# Substitutions in a minibinder against Rhynchosporium Altered inheritance of mitochondria protein 41

The target is Altered inheritance of mitochondria protein 41 from Rhynchosporium, or possibly one domain of it: MRNKDTVRLRVVRSLLAQAKRASETKPIETDAQMLKVLTQNINANRDAAEEFTKSGRADLAEKEDQERAIMDEYKDSVPKVGEADLAAVRERIELVLKQLQEQLGGEFKRETVKVGDVLKRVLEGKEGEEILGKFERGEVVKVLMPMLKGTK

The starting binder has 82 residues: SSEFDEEQEELYQLFNEVLDAIKAGDEEKAAELLARLLSRAPKNPNLLRAFPRLLLMLGNGEDVSESSDEDAREEFKAYISQ

The two are predicted to dock like this:
């Protein structure tokens, strides 16, 4: 409806301004980065709506909620990094860990291996380029850390 | 192949208008046209798969002048042809 179109425009303008600021330092380049930005904005709108409600400004709280609903729609539409993508990263990590086990033998322990050494090998070559097309390095670390500690 | 139905043709025209606005440096018009394009998403769920790319193009407009319009158009066609 027309009211939704006005809210969409405000949301698009806000996201555009954020993307332009990010392009000066760390551009938004992956679906995971986009989901993070949308989630941060959704949380901010929720917090603002709570503050407006406490201040007796239900009109402003409603505006925040309308924007949040539009951003939820966009968040649901962003291609999620799927379980297949995560499984591929885990398989790459397991391959690297097995290679390290074979190279180092009994001295190799997942609990004490340097994360940076594993990460460097995981992100090398064509396979690393494909991973970095979908994930930030920090997201790869978040997948790697439980695998080193023996927890999922 | 130009086997678009009427709906797909309208979506492609809107997308081209977004690209034209980006190239003209008219960020407000590009944002309006993008919002109109995205309002079509309930009937065209694949359309929202293009949203992250379009948002980045709008944000990086002048800085991505080396990007090929043809690549962007082909990617959008693929999204709406699914």
């Amino acid at each position: 409806m027309r009211n939704k179109d006005t809210v969409r425009l405000r949301v698009v303008r806000s996201l555009l301004a954020q993307a332009k600021r990010a392009s000066e330092t760390k551009p938004i380049e992956t679906d995971a980065q986009m989901l993070k930005v949308l989630t941060q904005n959704i949380n901010a709108n929720r917090d603002a709506a709570e503050e407006f409600t406490k201040s007796g400004r239900a009109d402003l709280a409603e505006k925040e909620d309308q924007e949040r609903a539009i951003m939820d729609e966009y968040k649901d539409s962003v291609p999620k990094v799927g379980e297949a993508d995560l499984a591929a990263v885990r398989e790459r990590i397991e391959l690297v860990l097995k290679q390290l086990q074979e190279q180092l033998g009994g001295e190799f322990k997942r609990e004490t291996v340097k994360v940076g050494d594993v990460l460097k090998r995981v992100l090398e070559g064509k396979e690393g380029e494909e991973i970095l097309g979908k994930f930030e390095r920090g997201e790869v670390v978040k997948v790697l850390m439980p695998m080193l500690k023996g927890t999922k | 192949s130009s086997e678009f139905d009427e709906e797909q043709e309208e979506l492609y025209q809107l997308f081209n208008e977004v690209l034209d606005a980006i190239k003209a440096g008219d960020e407000e018009k590009a944002a309006e046209l993008l919002a109109r394009l995205l309002s079509r998403a309930p009937k065209n769920p694949n359309l929202l798969r293009a949203f992250p790319r379009l948002l980045l193009m709008l944000g990086n407009g002048e800085d991505v002048s080396e990007s090929s319009d043809e690549d962007a158009r082909e990617e959008f066609k693929a999204y709406i042809s699914q």

The target site is mostly helical. Nonpolar residues such as L9, V12, L15, L16, A19 and M34 and the aromatic Y74 lie among charged ones, including R8, R13, K20, D31 and E73.

Structures and effects alike come from a model's assessment of the predicted interface, not from measurement. Each variant is made from the parent, the best design so far, and substitutions always belong to the binder.

## 1. L38F/L48P

Problem: L38 in helix 2 and L48 in helix 3 both rest against target Y74. What does L38F/L48P do?

Solution: Predicted affinity is lower, and no reliable complex emerges. Proline may disrupt helix 3, or phenylalanine may crowd the interface.

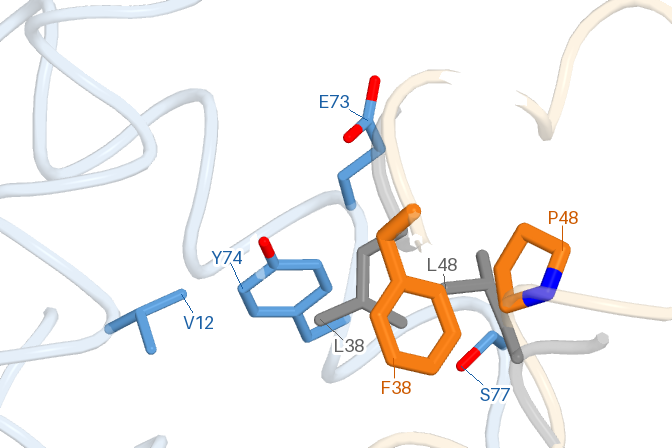
L48P and L38F near target V12, E73, Y74 and S77, with old side chains gray, new ones orange and target residues blue. Each close-up shows one of several predicted models, with close polar atoms joined by dashes; the text follows the consensus of the predictions, so the two can differ.

## 2. E27A/E32K/L48I

Problem: In helix 2, E27 forms a salt bridge with target K20 and E32 touches target L9, while L48 meets target Y74. How does E27A/E32K/L48I compare?

Solution: It scores below the parent, with its placement uncertain. Alanine cannot keep the salt bridge, which is one plausible cause.

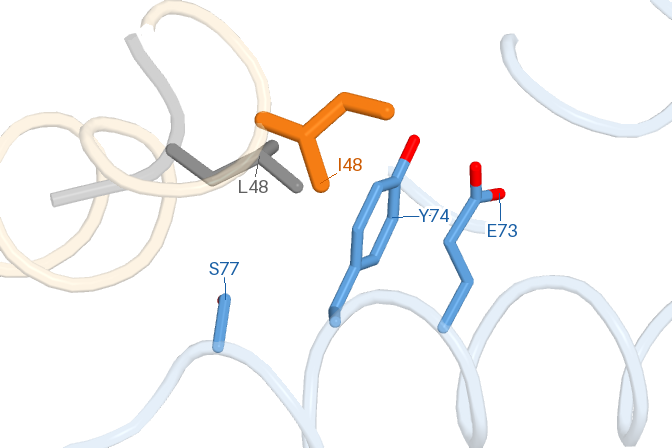
L48I beside target E73, Y74 and S77.

## 3. E27Y/S39A/F51N

Problem: E27 pairs with target K20, S39 in helix 2 grazes target D5 and R8, and F51 in helix 3 contacts target Y74. What follows from E27Y/S39A/F51N?

Solution: The combination is expected to reduce affinity. The binder cannot be placed reliably, perhaps because it gives up both a charge pair and a nonpolar side chain.

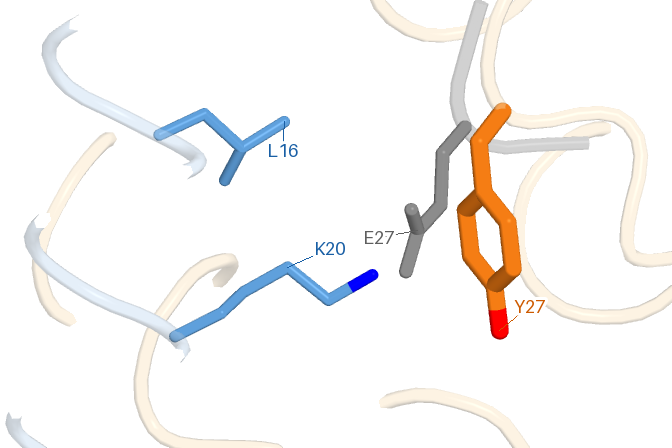
E27Y with target L16 and K20.

## 4. E27K/A31G/F51Y

Problem: A31 in helix 2 lightly brushes target L9, V12 and R13, while E27 and F51 meet target K20 and Y74, respectively. Does E27K/A31G/F51Y help?

Solution: It is predicted to diminish binding, leaving no trustworthy contacts. Lysine may repel target K20, and glycine may loosen the helix.

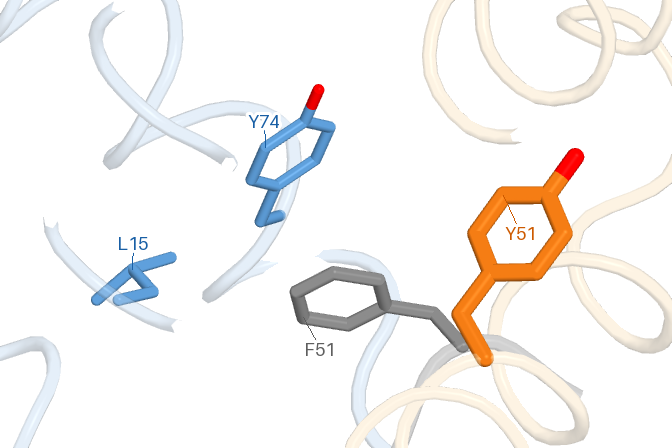
F51Y, overlaid on the parent's pose, near target L15 and Y74.

## 5. E28R/A31I

Problem: E28 in helix 2 just reaches target R13, and A31 skims target L9, V12 and R13. How does E28R/A31I fare?

Solution: Predicted affinity is far lower, and the binding geometry is unresolved. Arginine could repel target R13, while branched isoleucine may not fit where alanine does.

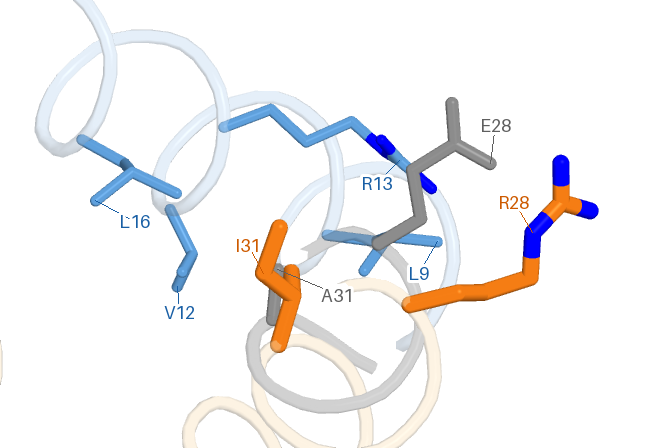
A31I and E28R with target L9, V12, R13 and L16.

## 6. E6P/L48K/P52L

Problem: E6 in helix 1 has no steady target contact. In helix 3, L48 touches target Y74 and P52 touches target V78. What does E6P/L48K/P52L do?

Solution: It is expected to enhance affinity and becomes the parent. K48 forms a salt bridge with target E73 and touches target S77, L52 meets target M34 and Y74, and P6 remains uninvolved. Among other shifts, binder R49 pairs with target D31, while F51 loses target Y74. New charge pairs and removal of a helical proline may both contribute, but neither is isolated.

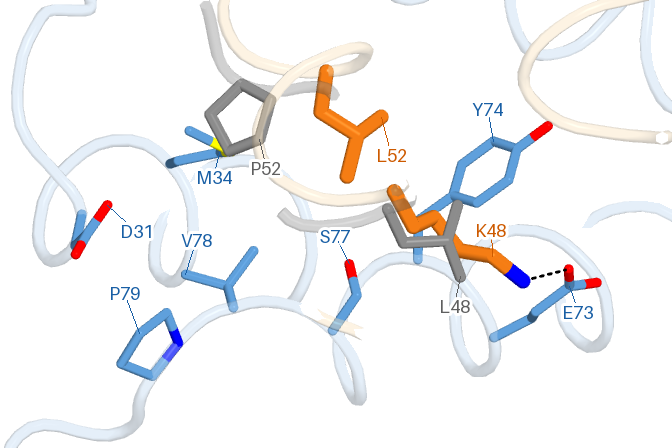
P52L and L48K among target D31, M34, E73, Y74, S77 and V78.

## 7. L56M/G59A

Problem: In helix 3, L56 lies against target I28 and M34, and G59 grazes target L16, A19, K20 and S23. How does L56M/G59A compare?

Solution: It scores above the parent and replaces it. M56 keeps both contacts and adds target T30, while A59 settles against target A19. Methionine's reach and alanine's preference for helices could each help.

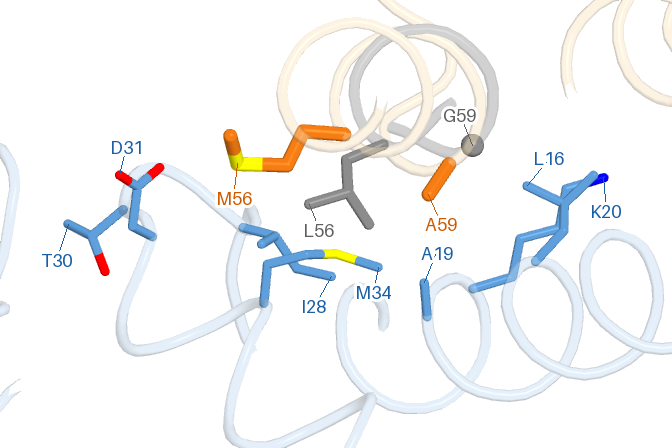
L56M and G59A with target A19, I28, T30 and M34.

## 8. A31F/L38F/L55F

Problem: A31 brushes target L9 and V12, L38 contacts target R8 and Y74, and L55 in helix 3 meets target L15, L16 and M34. What is the effect of A31F/L38F/L55F?

Solution: It is predicted to be severely damaging, with no dependable arrangement of the two chains. Three added rings probably overfill the interface.

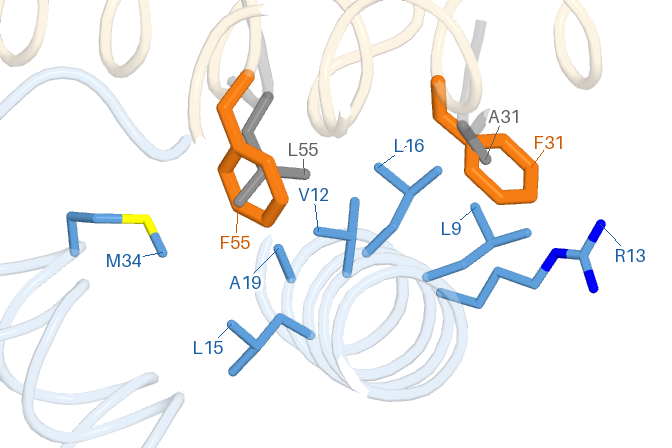
L55F and A31F near target L9, V12, L15, L16 and M34.

## 9. E27R/A31R/E32D

Problem: E27 touches target L16 and pairs with target K20, A31 skims target L9 and V12, and E32 contacts target L9. What happens with E27R/A31R/E32D?

Solution: The variant scores far below the parent, and its docking is uncertain. Two arginines near target R13 and K20 suggest repulsion, possibly compounded by crowding.

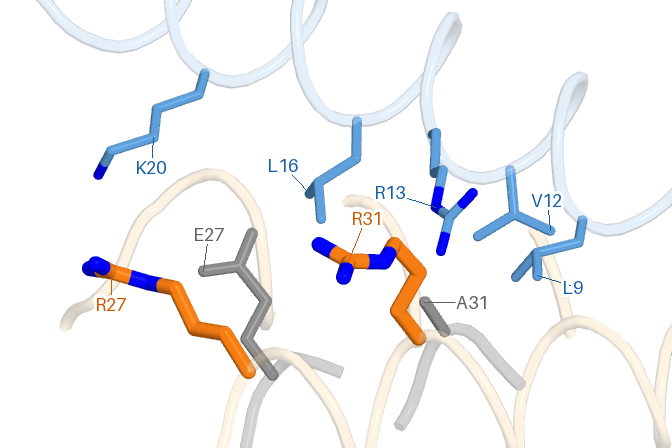
A31R and E27R with target L9, V12, R13, L16 and K20.

## 10. L52F

Problem: L52 now rests against target D31 and M34. What does L52F change?

Solution: It is predicted to be tolerated, scoring about the same, and the parent stays. F52 keeps both contacts and adds target Y74. There seems to be room for a ring, but an extra contact need not raise predicted affinity.

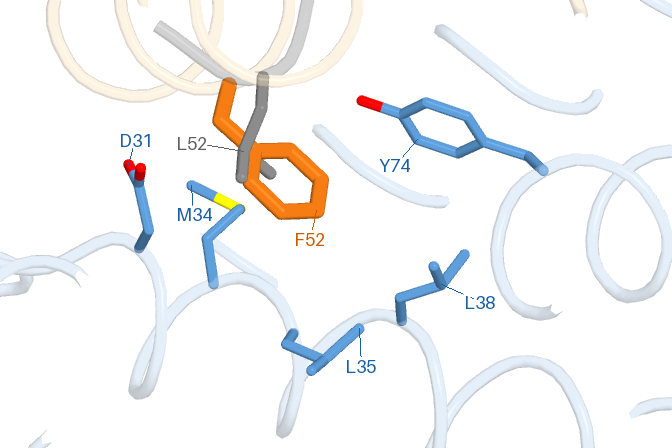
L52F among target D31, M34, L35, L38 and Y74.

## 11. A31F/E32R/L58E

Problem: A31 grazes target L9 and V12, E32 touches target L9, and L58 in helix 3 leans on target L16. How does A31F/E32R/L58E fare?

Solution: It is expected to reduce affinity sharply, and no convincing complex forms. Bulk at 31, reversed charge at 32 and a carboxylate facing target L16 are all possible causes.

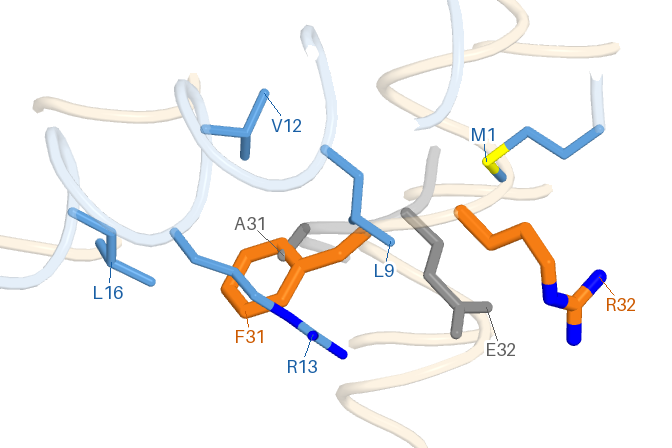
A31F and E32R near target L9, V12, R13 and L16.

## 12. A59E

Problem: A59 sits against target A19. What is the effect of A59E?

Solution: Predicted affinity is far lower, and this substitution alone leaves the binder without a reliable placement. A long, charged side chain probably fits poorly in this close nonpolar contact.

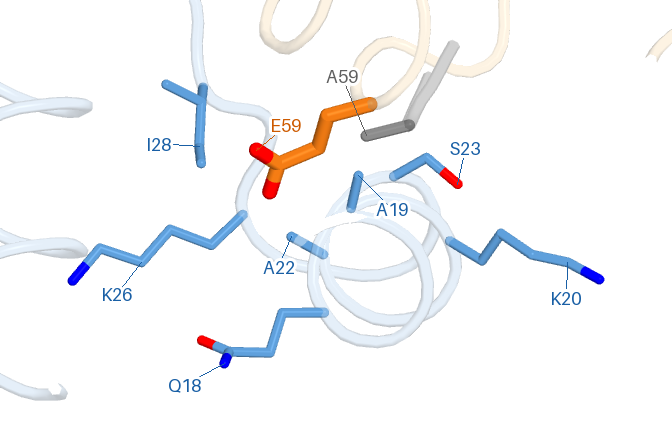
A59E beside target A19, K20, S23 and I28.

## 13. L38M

Problem: L38 contacts target R8 and Y74. What is the effect of L38M?

Solution: It is predicted to boost binding and is carried forward. M38 retains both partners and reaches target V11 and I70, while binder L52 gains target L38. A flexible, unbranched chain may enter space that leucine cannot.

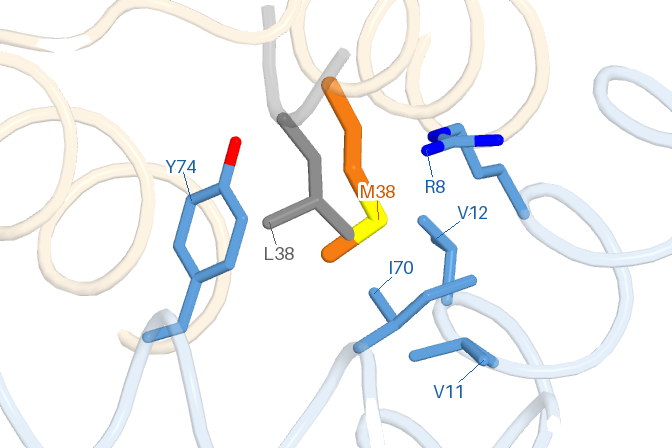
L38M with target R8, V11, V12, I70 and Y74.

## 14. E32I/P42E/L55P

Problem: E32 now only brushes target L9 and R13, loop residue P42 grazes target Y74, and L55 lies against target V12, L15 and L16. Does E32I/P42E/L55P help?

Solution: It is predicted to diminish binding greatly, with no credible pose. Proline could bend helix 3 and remove central packing, although the other substitutions may share responsibility.

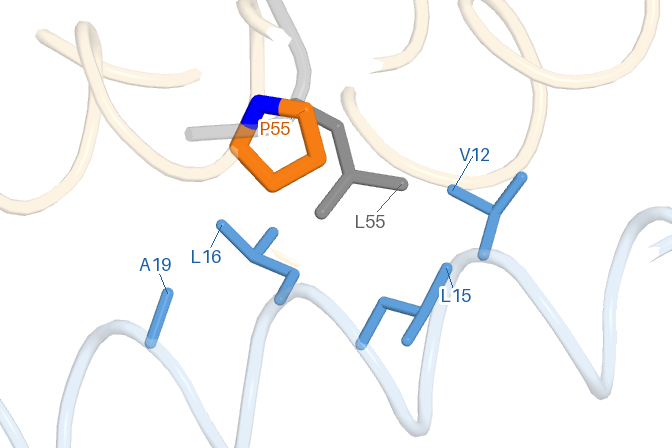
L55P facing target V12, L15, L16 and A19.

## 15. E27W/M38Y/A59L

Problem: E27 meets target L16 and K20, M38 touches target R8, V11, I70 and Y74, and A59 contacts target A19 and K20. What does E27W/M38Y/A59L do?

Solution: It scores far below the parent, and the binder shifts. W27 keeps its neighbours but loses the salt bridge. Y38 hydrogen-bonds to target S77 but misses target V11 and I70, and L59 reaches target L15, L16, A19, I28 and M34. Binder K48 also loses its bridge to target E73. The added bulk may force a fit that sacrifices charge pairing.

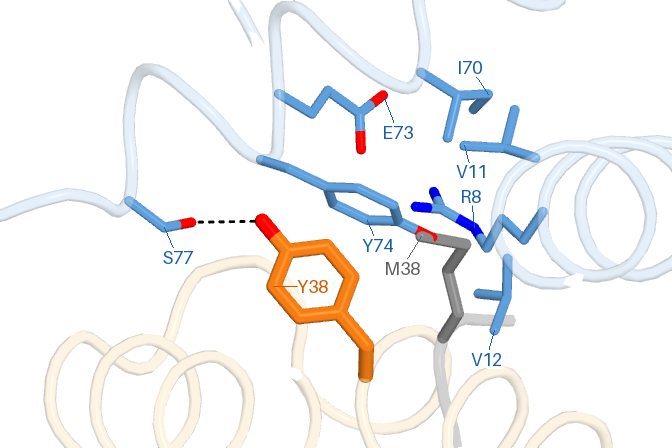
M38Y among target R8, V11, I70, Y74 and S77.

## 16. N16G/F51I/Y79L

Problem: N16 in helix 1 and Y79 in helix 4 make no steady target contact, while F51 touches target Y74. How does N16G/F51I/Y79L compare?

Solution: It is predicted to be advantageous and becomes the parent. I51 still touches target Y74, and G16 and L79 remain off the interface. Binder M38 loses target V11 and I70, and binder E62 approaches the like-charged target E29. These contacts do not explain the gain.

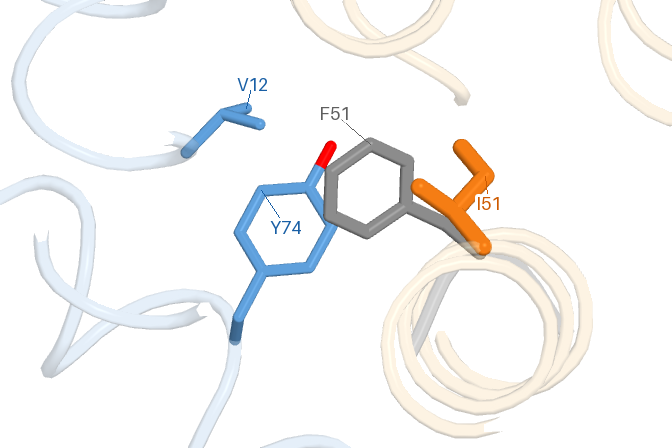
F51I beside target V12 and Y74.

## What the predictions favor

The best design carries E6P/N16G/L38M/L48K/F51I/P52L/L56M/G59A/Y79L and scores far above the start, with a confidently predicted interface.

Its sequence is: SSEFDPEQEELYQLFGEVLDAIKAGDEEKAAELLARLMSRAPKNPNLKRAILRLLMMLANGEDVSESSDEDAREEFKALISQ

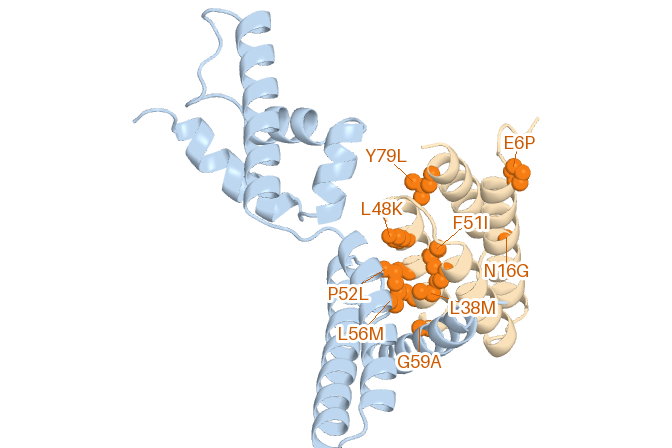
The final complex, with the target pale blue, the binder pale orange and side chains that differ from the start as orange spheres.

The predictions favor a nonpolar face on binder helices 2 and 3. L34, A35, L55 and L58 together cover target L9, V12, L15 and L16. M38, I51 and L52 gather around target Y74, and M56 meets target I28, M34 and V37. Only methionine at 38 shows a predicted benefit in isolation, while position 52 accepts leucine or phenylalanine.

Around this face, the favored design matches charges: binder E27 with target K20, binder K48 with target E73, and binder R49 with target D31.

The predictions also favor alanine at binder positions 31 and 59, and clearly disfavor glutamate at 59. Variants with several substitutions suggest, less directly, avoiding bulk at 31, aromatic rings at 38 or 55, proline at 48 or 55, and positive charge at 27, 28 or 32.